# Fitting a minibinder to the helix and sheet of an acylphosphatase

The starting design is a helical minibinder of 93 residues, modelled against an acylphosphatase from Spirochaetota. Every structure and every change in binding described here comes from computation, with nothing measured in the lab.

Target sequence: MISRLYNFRGYVQNVGFRSFVRNIVTQYGITGWVQNMSDGSVSALFEGEKSNIDNAIAKIVNGNGIVEVTDFVVVEEKYLQQRCFKSFFIKF

Starting binder: MSRNERMTREFVKSVPPEDRAQARRVARLRARALRNPNLSVRSARRFYRAARRLYRILRKNGPPLARAIILVAYRFARRTYRRALRRARRGRQ

A model of the two together, with the target as the first chain:
């Protein structure tokens, strides 16, 4: 099990992106959080199996006709023995 | 390490070995486009065609992370090419 911290740029604030991410990642058993950043980007921490995280990222980047990711990176990745978060939540 | 360098490393690692040369080429062309907001039509077309080719290879059966990264790169390349064409047609820089 891994933890990955992502940063997304694009049309990702004030367009329902955080809810879009939450709806996708919960389908893949991912826990963690998603947060708007002051620079207009969105950061998200995903805990789960690597393959599930990769599948979720593919759906998030694909978008829904309104949200559009123009750039994303893995800021940090680490191995987890167990989850730190019980759910996936929007962090303020 | 820069944001672009991190994305490039993840991209090259994510593609199947047989596609890594093309992934590196797309990454180099992307880096050039990021450094030059007024890329020539010829340079923007090379980037667009390279990204489109790899996108078509990976879109259906590529690893999910590779599909995500190439989609982002392809969208950027397409916008870059459209901008370059508009600049050339209007005579504005």
């Amino acid at each position: 099990m891994i933890s990955r911290l992502y940063n997304f740029r694009g049309y990702v604030q004030n367009v329902g992106f955080r809810s879009f991410v939450r709806n996708i990642v919960t389908q893949y058993g991912i826990t963690g959080w998603v947060q708007n950043m002051s620079d207009g980007s969105v950061s998200a921490l995903f805990e789960g199996e690597k393959s599930n995280i990769d599948n979720a990222i593919a759906k998030i980047v694909n978008g829904n006709g309104i949200v559009e990711v123009t750039d994303f990176v893995v800021v940090e990745e680490k191995y987890l023995q167990q989850r730190c978060f019980k759910s996936f939540f929007i962090k303020f | 390490m820069s944001r672009n360098e991190r994305m490039t490393r993840e991209f090259v690692k994510s593609v199947p070995p047989e596609d890594r040369a093309q992934a590196r080429r797309v990454a180099r062309l992307r880096a050039r486009a990021l450094r030059n907001p007024n890329l020539s039509v010829r340079s923007a077309r090379r980037f667009y065609r390279a990204a489109r080719r790899l996108y078509r290879i990976l879109r259906k059966n590529g690893p999910p992370l590779a599909r995500a990264i190439i989609l982002v790169a392809y969208r950027f390349a397409r916008r870059t090419y459209r901008r370059a064409l508009r600049r050339a047609r209007r005579g504005r820089q």

The binder's helix 4 lies where a target helix meets a strand. Its P64 rests against target D54 and N55, while L65, A68, I69, L71 and V72 cover a largely nonpolar patch around target I57, V61 and F72. Farther along, binder R75 hydrogen-bonds to the backbone of target V61 and N62, and binder R79 forms a salt bridge with target E68.

From helix 1, binder R3 hydrogen-bonds to target N7, lies against R9 and V73, and pairs with D71, a charge it shares with R30 of binder helix 2. All substitutions below are in the binder, and each mutant is built on the running best, initially this design.

## Helix 1 and the target's sheet

In the R3P+L65M+R75A mutant, the predicted interaction with the target is greatly weakened. No reliable bound structure emerges, so new contacts cannot be read. Proline and alanine cannot supply the side-chain hydrogen bonds of R3 and R75, a plausible cost at both ends of the interface.

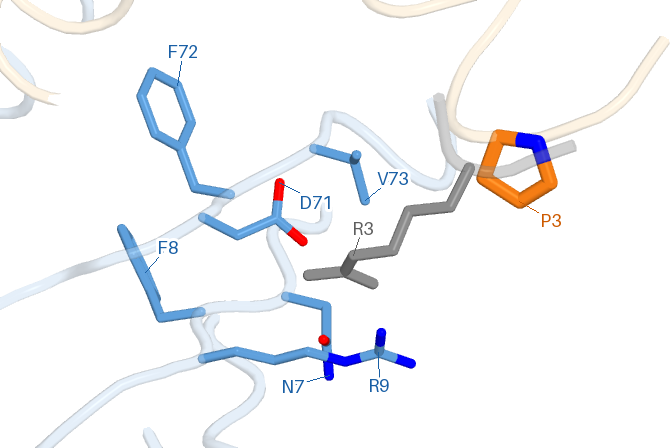
R3P overlaid on the earlier pose near target N7, R9 and D71, with the old side chain gray, the new one orange and target residues blue. Each close-up shows one of several predicted models, with close polar atoms joined by dashes; the text counts only contacts that most of the models share.

The R3S+L71M+V72S mutant's engagement with the target likely fades sharply, and its position is again uncertain. Serine at 3 has neither the reach nor the charge to pair with target D71, and serine at 72 replaces a nonpolar partner of target F72. Either could matter, as could the methionine.

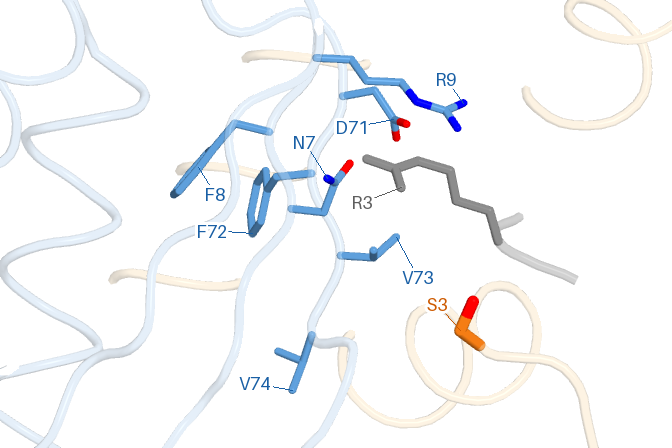
R3S laid onto the earlier pose, beside target N7, R9, D71 and V73.

Given M7F, predicted binding rises substantially. The contacts do little to explain this, since methionine and phenylalanine both only graze target D71, F72 and V73. Nearby, binder R6 gains contact with target V73, while R3 loses its packing against target N7 but keeps its hydrogen bonds. Perhaps the rigid ring helps seat helix 1. M7F is carried forward.

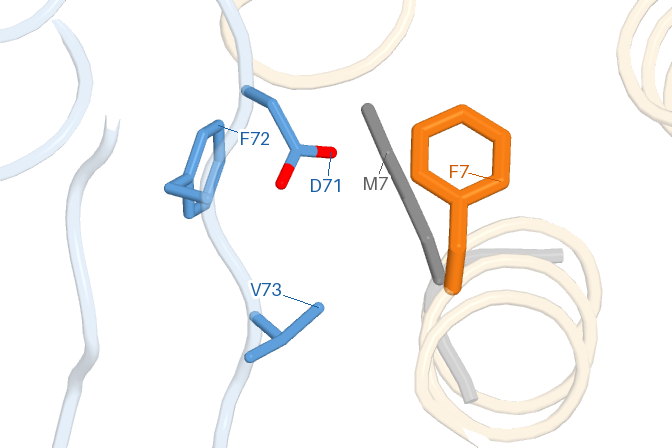
M7F beside target D71, F72 and V73.

## The margins of the interface

R28E+F76N leaves the binder's modelled hold looser than that of the running best. Position 28 stays clear of the target, while the new N76 hydrogen-bonds to the backbone of target T70, where phenylalanine had no lasting contact. That bond does not explain a loss; the charge reversal or the missing ring may unsettle the binder itself.

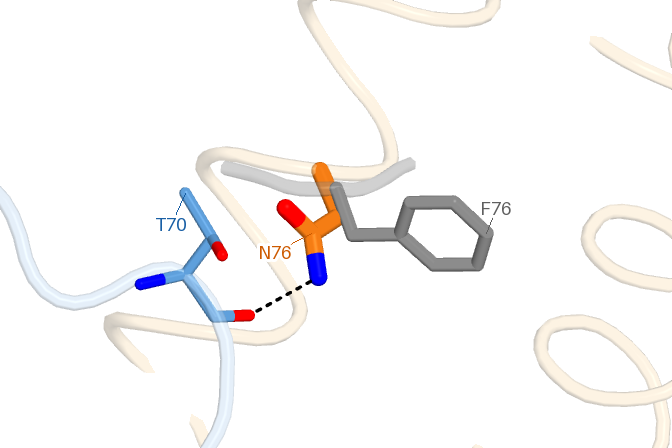
F76N next to target T70.

With K13P+P64F, the computed interaction is much weaker, and the binder finds no dependable placement. K13 only brushed target E77, but proline there could disrupt helix 1. Meanwhile, a bulky ring may fit poorly where the compact P64 met target D54 and N55.

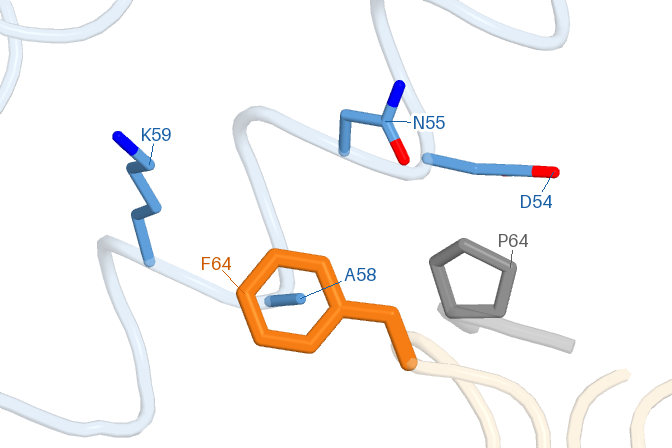
P64F with target D54, N55, A58 and K59.

The L39I mutant's engagement likely remains steady. Neither side chain at this loop position keeps contact with the target, which fits the neutral result. The running best retains leucine.

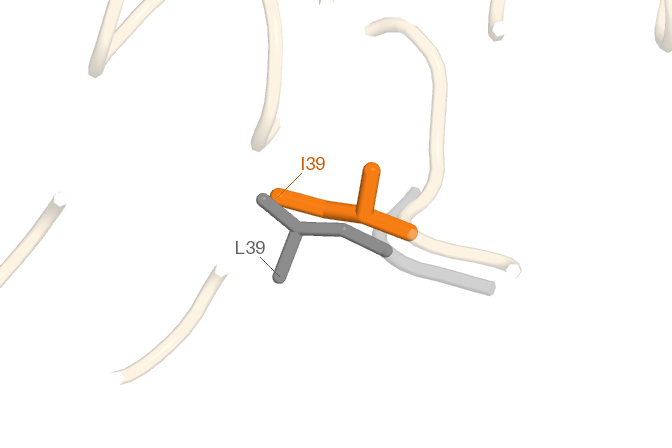
L39I, with no target residue close enough to draw.

## Around target F72 and V61

Binding is predicted to rise with E10Q+A21R+I69G. E10 lay against target V74, close to the like charge of target E77. Glutamine removes that charge and hydrogen-bonds to the backbone of target F72 and V74, a natural match between an amide and an exposed strand edge. Position 21 stays out of contact.

Glycine at 69 gives up most of isoleucine's contact with target F72, and its neighbors adjust: binder L65 trades F72 for target I57, A68 loses I57, and V72 gains target D71. The glutamine is an appealing explanation, but its contribution is not isolated. All three substitutions join the running best.

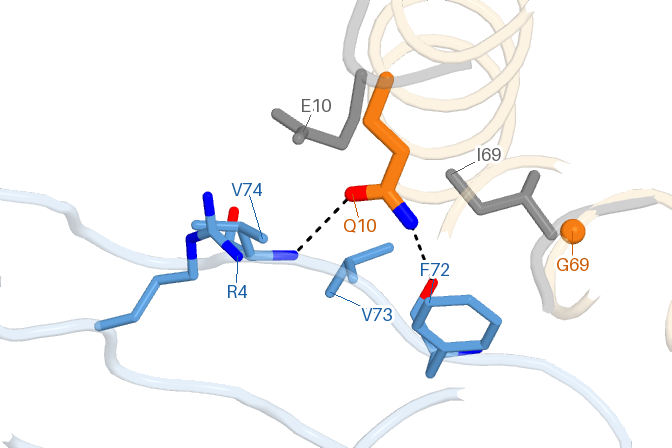
E10Q and I69G with target R4, F72, V73 and V74.

R6E+A68E+L71Y leaves the predicted hold far looser. Binder E6 still meets target V73, and Y71 keeps target V61 while adding a hydrogen bond to N62. However, E68 exchanges target V61 for A58 and puts a charge against F72, which is probably costly on so nonpolar a surface. Binder Q10 also loses its bond to target F72.

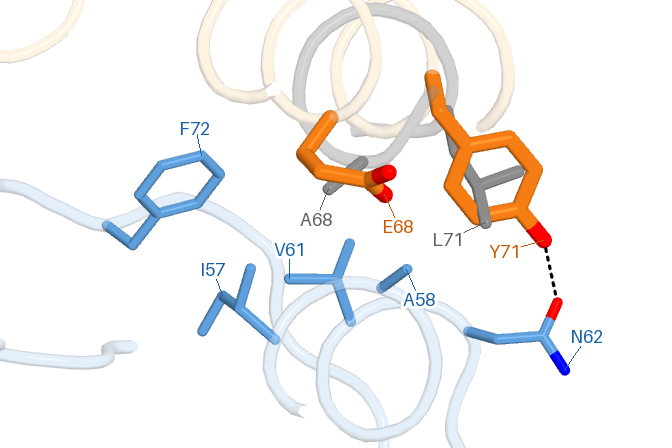
A68E and L71Y among target A58, V61, N62 and F72.

In the R3D+A68Y+R75F mutant, the modelled interaction is severely weakened, with no trustworthy arrangement of the complex. Aspartate could repel target D71, which R3 attracted. Tyrosine may crowd alanine's place against target V61 and F72, and phenylalanine cannot reproduce the hydrogen bonds of R75.

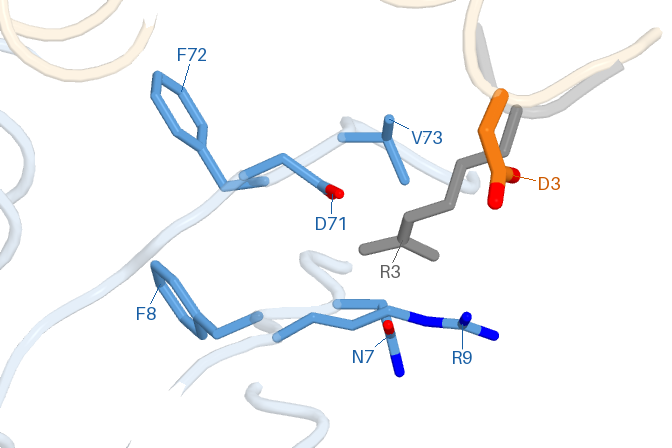
R3D superimposed on the earlier pose near target N7, R9 and D71.

Engagement likely falls steeply for P64Q+G69Y+R75S. Binder Q64 reaches target A58 as well as D54 and N55, and Y69 restores packing against target F72. But S75 no longer reaches the backbone of target V61 and N62, and binder Q10 and L65 lose links to target F72 and I57, respectively. The added packing apparently cannot compensate.

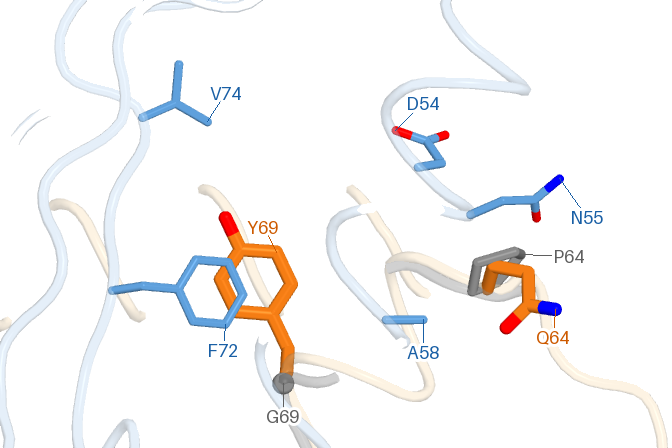
P64Q and G69Y with target D54, N55, A58 and F72.

Given R6K+A68S+L71D, computed binding drops heavily. Binder S68 keeps alanine's partners, but K6 only skims target V73, and D71 of the binder hardly reaches target V61, which leucine covered. A short, charged side chain seems ill suited to that nonpolar spot. Binder R75 also shifts a backbone bond from target N62 to V69.

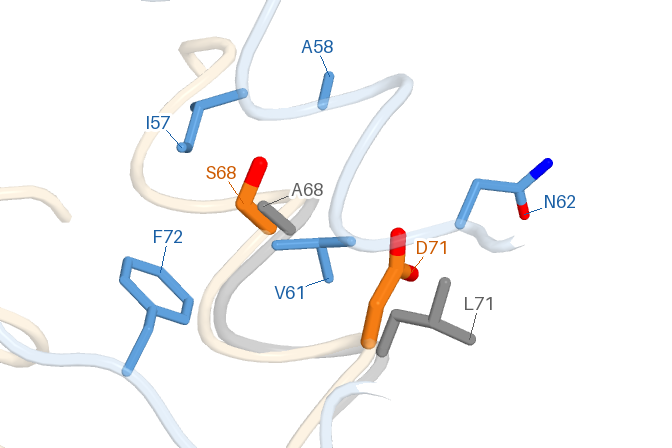
A68S and L71D facing target I57, V61, N62 and F72.

## The polar contacts along the strands

R3G+R30Y+R79A leaves the binder's expected grip much looser. Glycine at 3 retains only a faint touch on target V73, losing the bonds to N7 and D71, and alanine at 79 loses the salt bridge to target E68. Binder Y30 bonds to the backbone of target T70, where R30 had been only brushing D71, but this seems a poor exchange for the lost charge pairs.

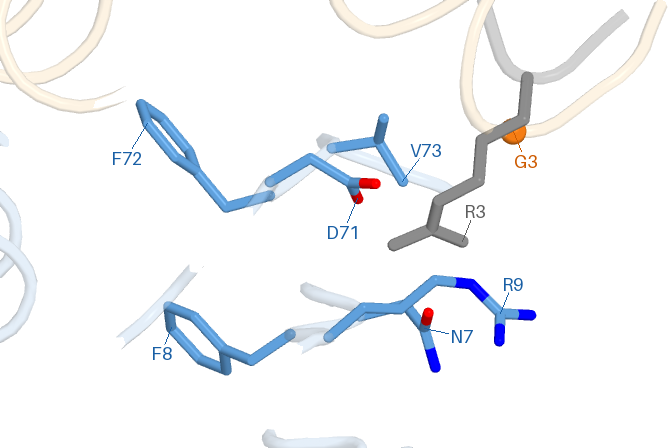
R3G beside target N7, R9, D71 and V73.

The predicted interaction is also greatly weakened in R3M+R6H+P64R, which yields no credible bound structure. Methionine offers some of arginine's length without its charge or hydrogen-bond donors. With the partners of target V73 and of D54 and N55 changing too, the cause cannot be assigned to one position.

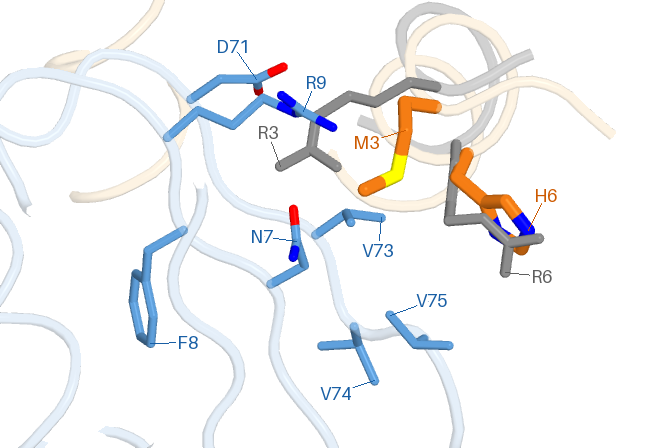
R3M and R6H near target N7, R9, D71 and V73.

The R3H+R6A+A68Y mutant's engagement likely fades dramatically, and its placement is unresolved. Histidine is shorter than arginine and mostly neutral, so it probably cannot span target N7 and D71. Alanine offers target V73 less surface, and tyrosine again risks crowding the patch at target F72.

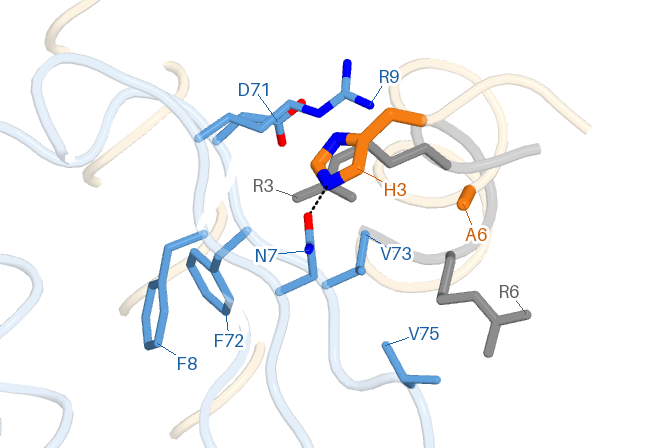
R3H and R6A with target N7, D71, V73 and V75.

With R6S+Q10R+Q22L, predicted binding drops a long way. Binder S6 leaves target V73, and position 22 remains away from the interface. Binder R10 gains a salt bridge to target E77, but sits near the positive target R4 and gives up glutamine's backbone bonds. This suggests that bonding to the strand is worth more here than a charge pair.

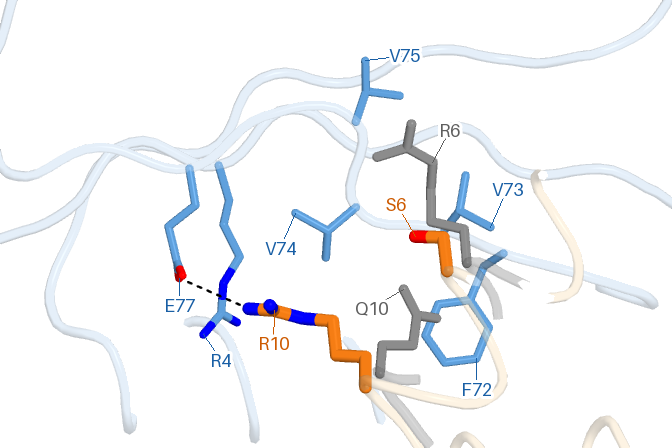
Q10R and R6S near target R4, V73, V74 and E77.

## A binder loop and the nonpolar contacts

N36D leaves the modelled hold about as it was. Neither asparagine nor aspartate engages the target from this loop, so the added charge has no obvious partner there. The running best keeps N36.

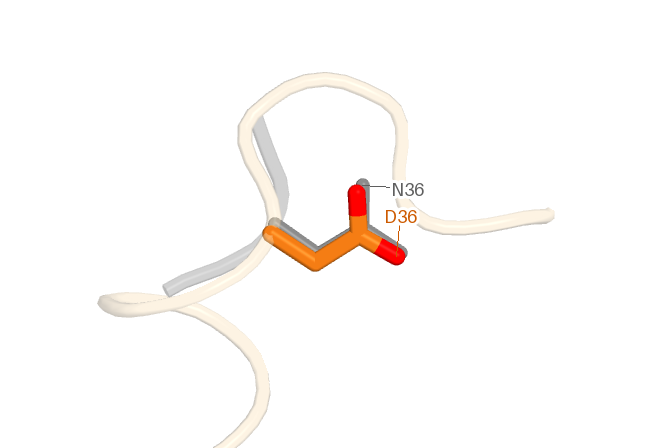
N36D, with no target residue within drawing range.

In A68F+G69W+R75Q, the computed interaction is far weaker, and no convincing complex forms. Large rings replace tiny residues beside target F72, possibly holding helix 4 away from the surface. Glutamine may also be too short to make R75's bonds to target V61 and N62.

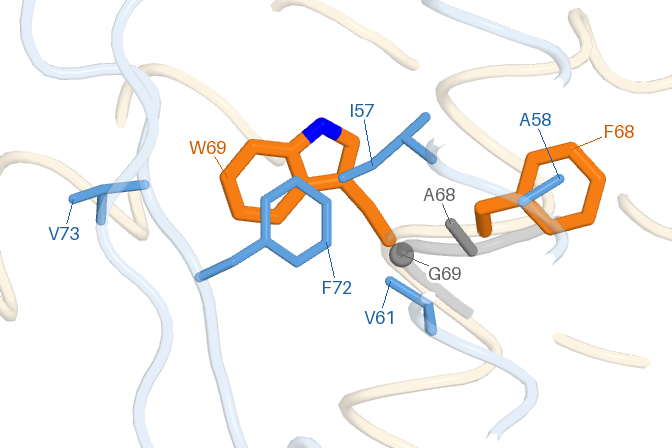
A68F and G69W with target I57, V61, F72 and V73.

The L65M+L71F mutant's engagement likely fades. Binder M65 keeps leucine's contacts with target D54 and I57, while F71 touches target N62 as well as V61. Binder R75 swaps its bond to target N62 for one to V69, so the ring may be displacing it, although methionine could also contribute.

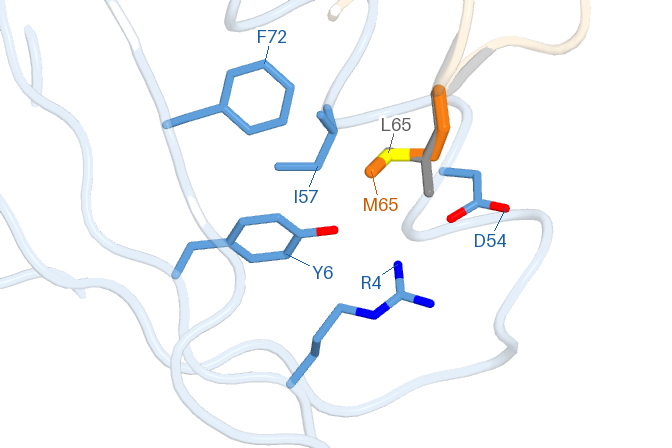
L65M beside target R4, Y6, D54, I57 and F72.

Given R6L+A27G, predicted binding rises. Leucine lies against target V73 as arginine did, and a nonpolar side chain plausibly suits that valine better. Position 27 makes no lasting target contact, though an indirect effect is possible. Binder Q10 loses its bond to target F72 but gains packing against V74. Both substitutions are kept.

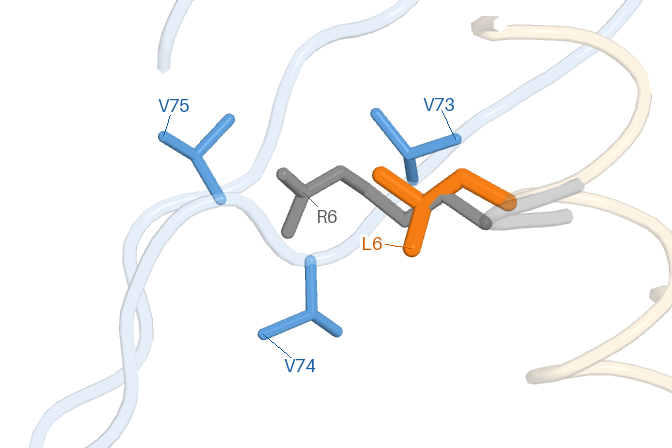
R6L against target V73, V74 and V75.

## What this target wants

The best design overall carries R6L+M7F+E10Q+A21R+A27G+I69G. Its interface is modelled with confidence, and its predicted binding is far better than at the start.

Final binder: MSRNELFTRQFVKSVPPEDRRQARRVGRLRARALRNPNLSVRSARRFYRAARRLYRILRKNGPPLARAGILVAYRFARRTYRRALRRARRGRQ

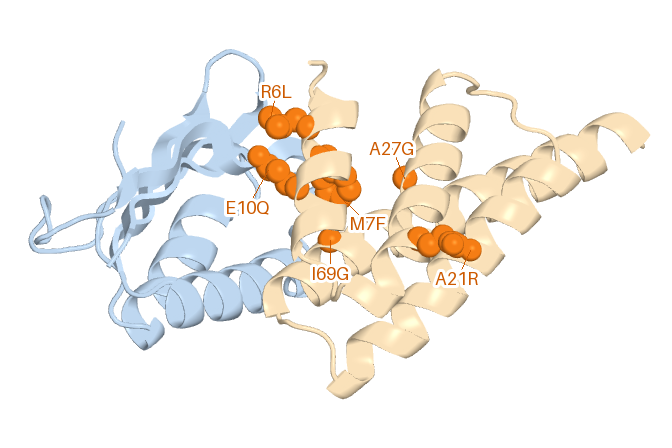
The whole final complex, with the target pale blue, the binder pale orange and side chains that differ from the start as orange spheres.

Along the target's strands, the predictions favor nonpolar side chains at binder positions 6 and 7: leucine against target V73, and phenylalanine, which ends up resting on target D71 and F72. At position 10, they favor a neutral amide that bonds to the backbone of target V74. Only M7F shows its benefit in isolation.

On helix 4, they favor compact, mostly nonpolar residues. Binder P64 sits by target D54 and N55, while L65, A68, L71 and V72 cover the patch around target I57, V61 and F72, with glycine tolerated at 69.

Around that patch, the predictions favor arginines: binder R3 for target N7 and D71, R75 for the backbone of target V61 and N62, and, on thinner evidence, R30 and R79 for target D71 and E68. Every mutant replacing R3 or R75 fares much worse, though always with other substitutions present.

With the same caveat, the predictions argue against bulky replacements at binder positions 64, 68, 69 and 71, negative charges facing the nonpolar patch, and new contacts gained at the expense of the arginines' bonds.